The target is a DUF4307 domain-containing protein from Actinomycetota.

Target sequence: MSQDKSQFDFNDRYGIKPARTWVRYAAVTAVLGAAWLLWAGLHHAQPALRSELISFITQDPRNPEIRYSIYREDGSQKVICTLAARDFDMNVVGQIEDTIEAGAKDVQRVISIPTRADAVNVGIERCRLIP

Starting nanobody, numbered sequentially along the chain: QVQLVESGGGLVQAGGSLRLSCAASGRTSSINFRGWFRQAPGKEREFVAAIGVRSGGTYYADSVKGRFTISRDNAKNTVYLQMNSLKPEDTAVYYCAASDKGIQPGSEGYGYDYWGQGTQVTVSS

Co-folded model of the target and the binder:
């Protein structure tokens, strides 16, 4: 009996090569999925509008003052920011919308916010672009 | 209506000092910010200084920080610009301005609702 008949490949019986092929497809799919997720994450990480609180003054707690900045990728778009003053218990005691007209991409604003009660904190609630 | 009138301009030698005044009249109760701008011949108007009349917060252009001081006298509805260590580059027409709600420092005057007629400041070398 020849040794050629006794040397049949057991790997073909157990499907090891199909399993290795499937693992390579799964690995490629996982890499492409991870790359897509990284791309999507980077896309969300660079918004068209950014805002930053610079400082605030509450020396007159009924008329606190906020200094803040925005950056917009498209200077032709207006920005509306909602600014809120809060008391010690975190209740909103004053709120104003500041409209930033089309113009420079990088803008600083100083706004006075009249309040109905003493404020200890002032911040940016949200900013949005409008066409 | 709000009217703003500047005074105190004039001719001064380099290194000298001047104090500008801006008196406000009319319906001033809504004014939250007062400021100074200047315009040299052939140049765009530039921001100099601003003050929050209720907060006392002050804001300065980098070119004048440390040399100019803005202050207020709310009883007289008047703001002052104390200009020290004057340079020939400070020669300009100085305008006072007022805003109801907010300001944009570093702009050419965007957001200011009321303006004075201007006062000439000349710094000789």

The structures and binding effects we discuss are all model predictions, and experiments might show something different.

## Mutant 1

We begin in the nanobody's CDR3 with Gly102→Ile, and predicted affinity falls sharply. The glycine only grazes the target's Val110 and Ile111, yet with isoleucine the model cannot settle on a binding pose. A branched side chain may crowd the target strand or restrict the loop's backbone.

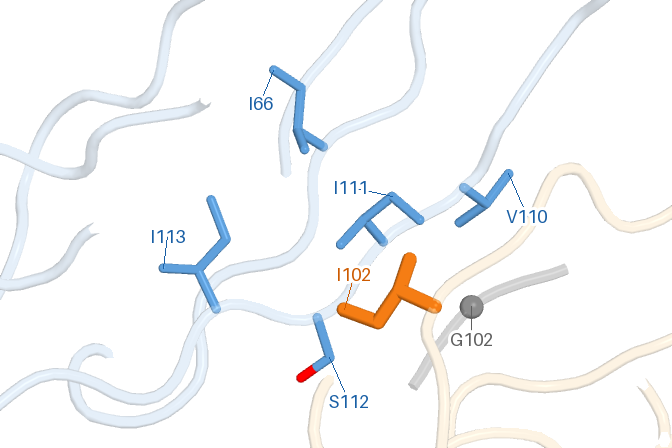
Gly102→Ile on the earlier pose near target Val110 and Ile111, with the old side chain gray, the new one orange and target residues blue. Throughout, dashed lines are the polar contacts of just the one model drawn; some don't hold up in repeat predictions, and the text doesn't count them.

## Mutant 2

Ser55→Thr/Lys101→Leu comes out far behind in the prediction. In CDR2, Ser55 rests against target Ile57 and hydrogen-bonds to Glu65, while in CDR3, Lys101 pairs backbone to backbone with target Ser112. Both new residues could in principle keep those bonds, but no reliable pose emerges, and we cannot tell which swap is responsible.

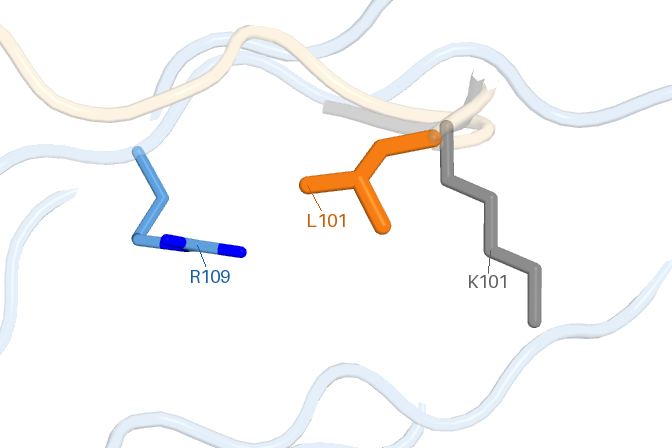
Lys101→Leu overlaid on the earlier pose, with target Arg109.

## Mutant 3

Next is Phe33→Leu/Tyr59→Phe, which underperforms badly in silico. Phe33, in CDR1, lies against target Glu65, Val110, Ile111 and Ser112. Tyr59, in CDR2, hydrogen-bonds to target Glu65 and touches Arg67 and Val110. We lose an aromatic ring and a hydroxyl at once, and the pose becomes uncertain.

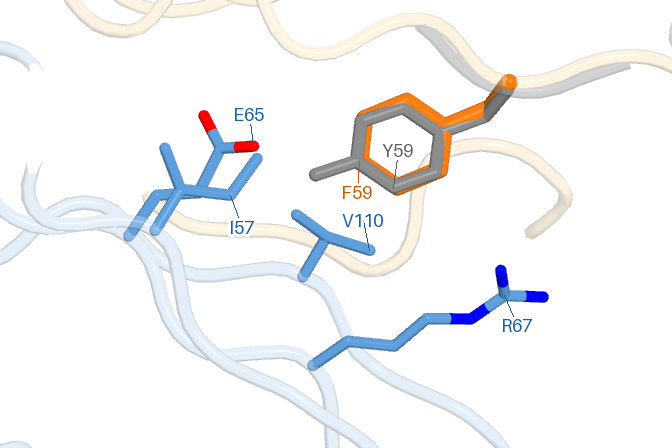
Tyr59→Phe on the earlier pose, near target Glu65, Arg67 and Val110.

## Mutant 4

Now take Phe33→Leu alone. Predicted affinity again decreases steeply, with no dependable pose. Leucine is still hydrophobic, so the target patch around Val110 and Ile111 probably needs the ring's broad, flat face. This swap could account for the previous result, leaving Tyr59→Phe unjudged.

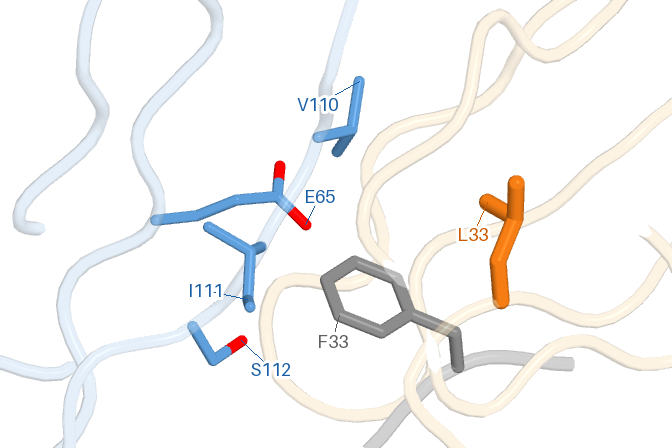
Phe33→Leu beside target Glu65, Val110, Ile111 and Ser112.

## Mutant 5

With Arg54→Lys/Tyr110→Phe, predicted affinity is essentially unchanged. Lysine in CDR2 keeps arginine's positive charge and its contact with target Asn63. Phenylalanine in CDR3 still meets target Glu101 and also reaches Arg109. These conservative swaps seem tolerated together, but the starting nanobody remains the baseline.

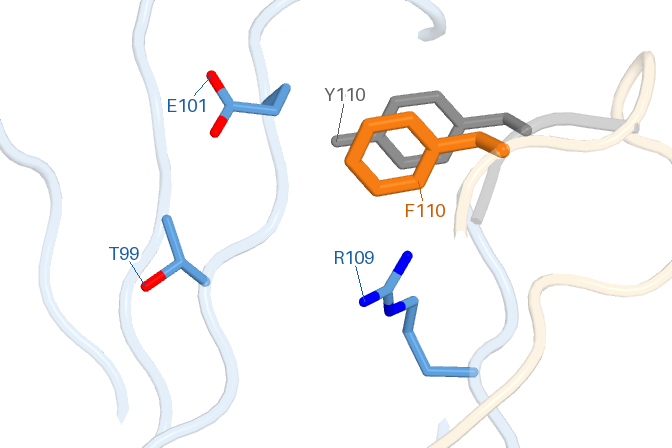
Tyr110→Phe with target Thr99, Glu101 and Arg109.

## Mutant 6

Gln104→Pro, in CDR3, is expected to reduce affinity greatly. The glutamine lies along target Val107 and Arg109 and hydrogen-bonds to that arginine. Proline has no polar side chain and constrains the backbone, and either could explain why the model finds no convincing pose.

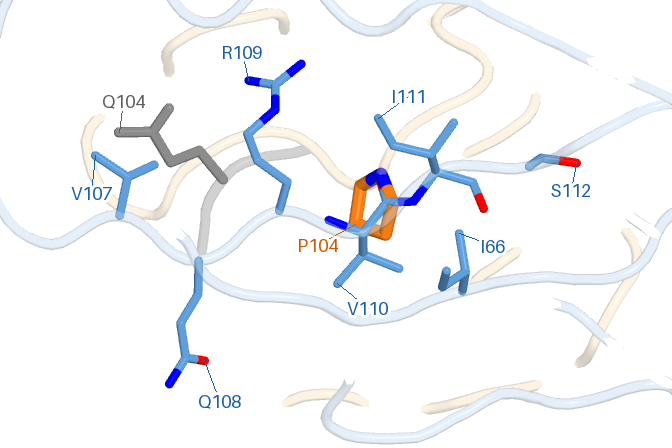
Gln104→Pro overlaid on the earlier pose, along target Val107 to Ser112.

## Mutant 7

For Tyr59→Arg/Tyr110→Pro, predicted affinity drops a long way. Gone are the tyrosines that met target Glu65, Arg67 and Val110 on one side and Glu101 on the other, and the placement is unreliable. The new arginine might be repelled by target Arg67, or proline might distort CDR3.

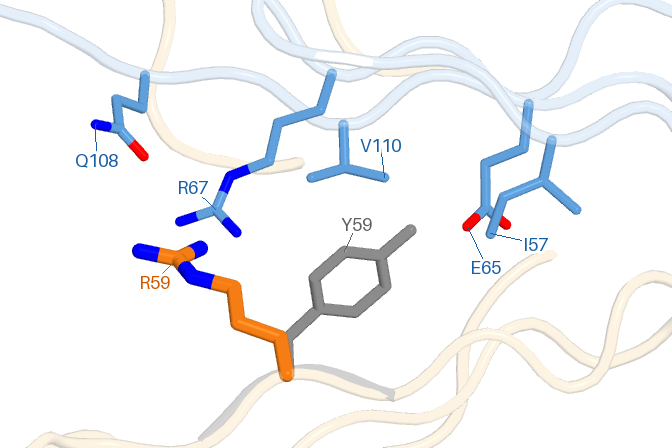
Tyr59→Arg on the earlier pose, near target Glu65, Arg67 and Val110.

## Mutant 8

Phe33→Leu/Gly52→Thr also finishes far behind in the prediction, without a trustworthy pose. Gly52, in CDR2, only brushes target Glu65. Since Phe33→Leu is so costly alone, we learn only that threonine here does not compensate for the missing ring.

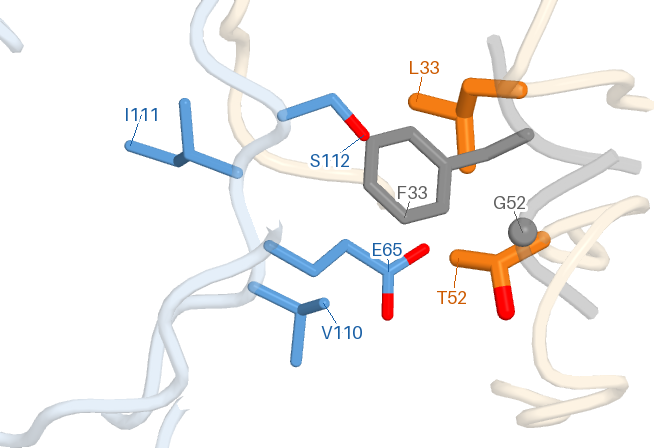
Phe33→Leu/Gly52→Thr with target Glu65, Val110, Ile111 and Ser112.

## Mutant 9

Ser55→Gly outperforms the baseline in silico. The serine's packing against target Ile57 and Glu65 disappears, and the nanobody's Asn32 eases away from target Ser112. In exchange, the backbone of nanobody Gly55, Gly56 and Gly57 hydrogen-bonds to target Glu65. Glycine probably lets CDR2 curl around the carboxylate, cradling it with backbone NH groups. This becomes our baseline.

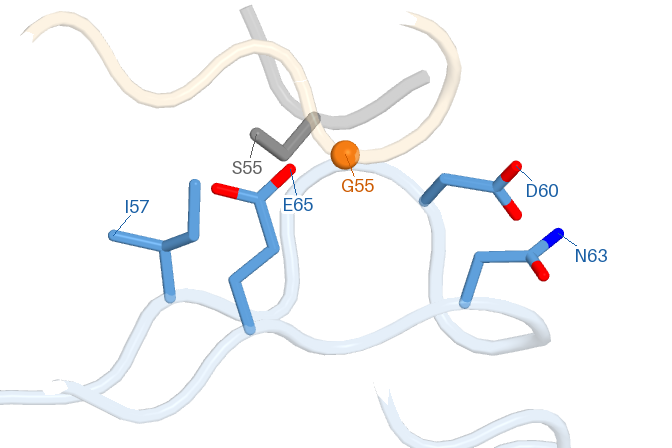
Ser55→Gly near target Ile57, Asp60, Asn63 and Glu65.

## Mutant 10

Gly56→Asp/Tyr59→Leu is expected to reduce affinity severely, and the pose is no longer well defined. Aspartate brings negative charge to a position whose backbone bonds to the acidic target Glu65. Leucine removes the hydroxyl that bonds to the same glutamate. Either swap could be the cause.

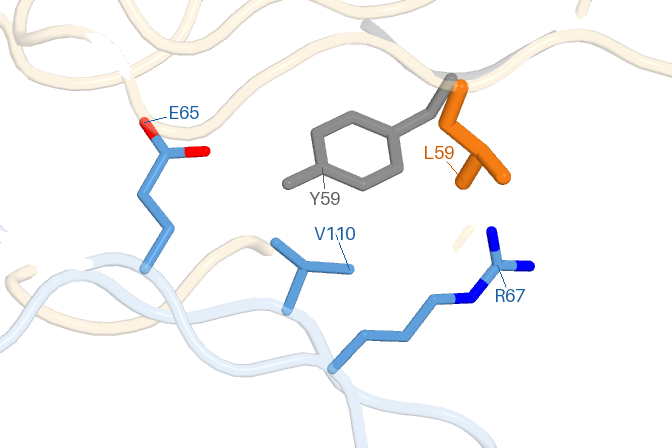
Tyr59→Leu on the earlier pose, with target Glu65, Arg67 and Val110.

## Mutant 11

Back in CDR3, Ile103→Ala makes predicted affinity fall steeply. Isoleucine both packs against target Val110 and pairs with its backbone. Alanine could still make the backbone bond, yet no credible pose remains, suggesting that the pairing needs hydrophobic bulk to support it.

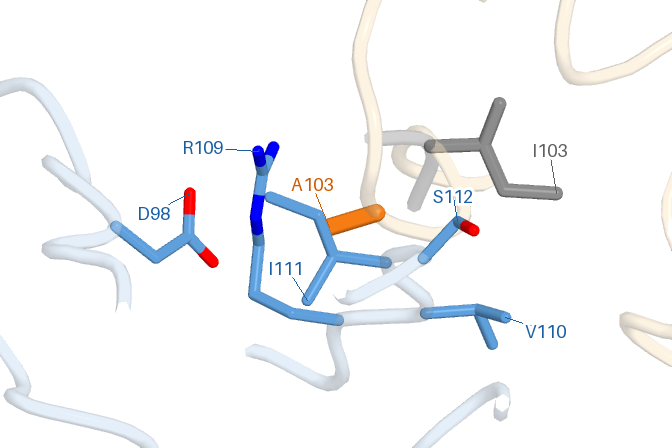
Ile103→Ala overlaid on the earlier pose, beside target Arg109, Val110 and Ile111.

## Mutant 12

Gly56→Gln/Gly102→Tyr heavily underperforms the baseline in silico. Gly56 offers its backbone to target Glu65, and Gly102 skims target Arg109, Val110 and Ile111. With both enlarged, the model cannot place the nanobody reliably. These spots may lack room or need glycine's flexibility, though the effects are inseparable here.

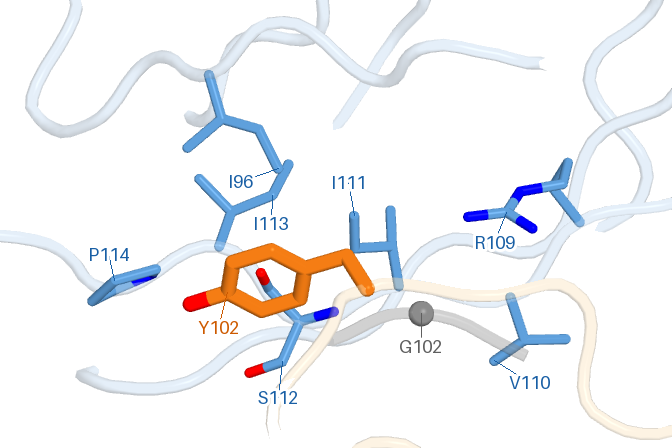
Gly102→Tyr on the earlier pose, near target Ile96 and Arg109 to Pro114.

## Mutant 13

Under Gly102→Leu/Ile103→Leu, predicted affinity decreases drastically and the pose is unresolved. Leucine at 103 keeps the bulk that meets target Val110, in a different shape. Leucine at 102 fills a spot where isoleucine alone was costly, making it the likelier culprit, though that is an inference.

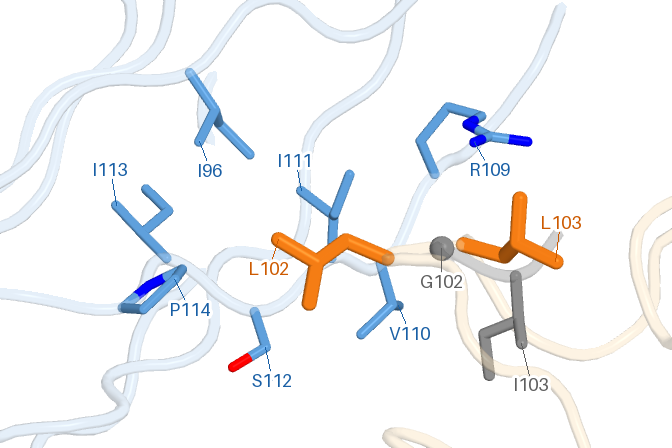
Gly102→Leu/Ile103→Leu on the earlier pose, near target Ile96 and Arg109 to Pro114.

## Mutant 14

Arg54→Tyr/Gly55→His comes out far behind in the prediction. Tyrosine keeps the contact with target Asn63. Histidine touches target Ile57, Gln59, Asp60 and Glu65 and hydrogen-bonds to the Asn63 backbone. But the nanobody's glycine backbone bonds to Glu65 vanish, and its Phe33 loses target Ser112. The new contacts apparently cannot replace that cradle, although removing arginine's charge may also matter.

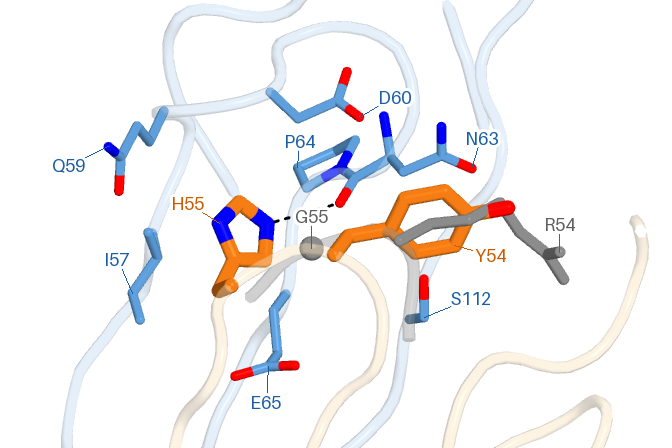
Arg54→Tyr/Gly55→His among target Ile57, Gln59, Asp60, Asn63 and Glu65.

## Mutant 15

With Asn32→Gln/Ile103→Phe, predicted affinity rises. In CDR1, asparagine hardly reached target Ser112, whereas the longer glutamine hydrogen-bonds to its backbone. Phenylalanine preserves the packing and backbone pairing with target Val110. The nanobody's Pro105 gains contact with target Arg67, Gln108 and Arg109, while its Tyr59 loses Arg67 and its Gln104 loses the bond to Arg109. We cannot credit either swap alone, and both enter the baseline.

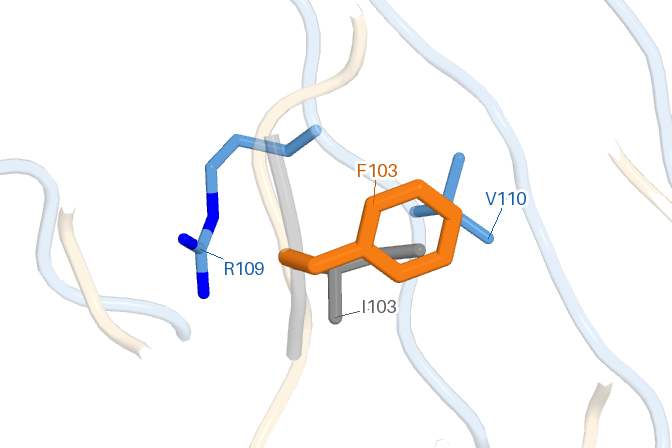
Ile103→Phe beside target Arg109 and Val110.

## Mutant 16

Pro105→Tyr/Tyr110→Trp, both in CDR3, is expected to enhance affinity. Proline lay against target Arg67 and Gln108 to Val110. Tyrosine keeps Arg67 and Gln108, hydrogen-bonding to the former and pairing with the latter's backbone, plausibly through the NH that proline lacks. At nanobody position 110, tryptophan trades target Glu101 for Arg109 and Ile111, surfaces suited to a broad ring.

Elsewhere, nanobody Gln32 and Lys101 make hydrogen bonds with target Ser112, and nanobody Tyr59 regains Arg67. Both swaps are kept, their separate contributions unknown.

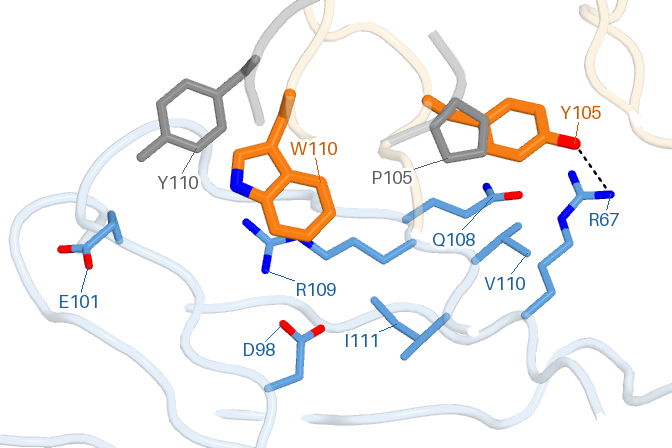
Pro105→Tyr/Tyr110→Trp with target Arg67, Glu101, Gln108, Arg109 and Ile111.

## What the target wants

Our best design carries Asn32→Gln/Ser55→Gly/Ile103→Phe/Pro105→Tyr/Tyr110→Trp. It comes out far ahead of the start in the prediction, with a confidently modelled interface.

Final sequence: QVQLVESGGGLVQAGGSLRLSCAASGRTSSIQFRGWFRQAPGKEREFVAAIGVRGGGTYYADSVKGRFTISRDNAKNTVYLQMNSLKPEDTAVYYCAASDKGFQYGSEGWGYDYWGQGTQVTVSS

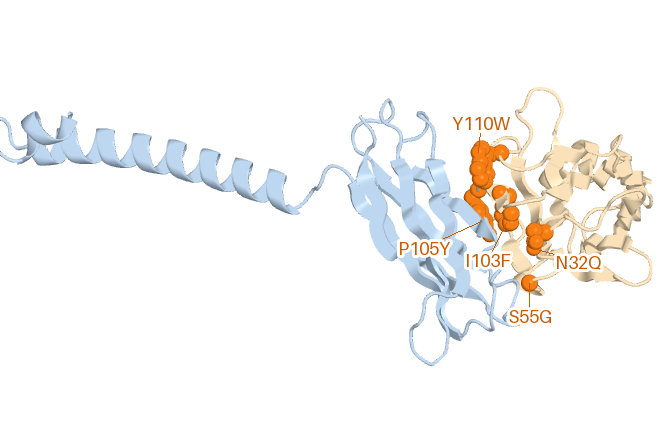
The final complex, with the target pale blue, the nanobody pale orange and side chains that differ from the start as orange spheres.

The predictions favor a CDR3 that runs along the target strand, with Lys101, Phe103 and Tyr105 pairing backbones with target Ser112, Val110 and Gln108 respectively. Within that loop, they favor glycine at 102, a large hydrophobic side chain at 103 and glutamine at 104, which again bonds to target Arg109 in the final model. Tyr105 and Trp110 are favored as a pair, covering target Arg67, Arg109 and Ile111.

In the other loops, the predictions favor an aromatic ring at nanobody position 33 over target Val110 and Ile111, and glutamine at 32 reaching Ser112. Target Glu65 appears best served by the backbone of nanobody glycines 55 to 57, together with the Tyr59 hydroxyl.

The clearest things to avoid, each costly alone in the predictions, are bulk at nanobody position 102, leucine at 33, alanine at 103 and proline at 104. Enlarging the CDR2 glycines or replacing Tyr59 also looks unfavorable, though that evidence comes only from combined swaps.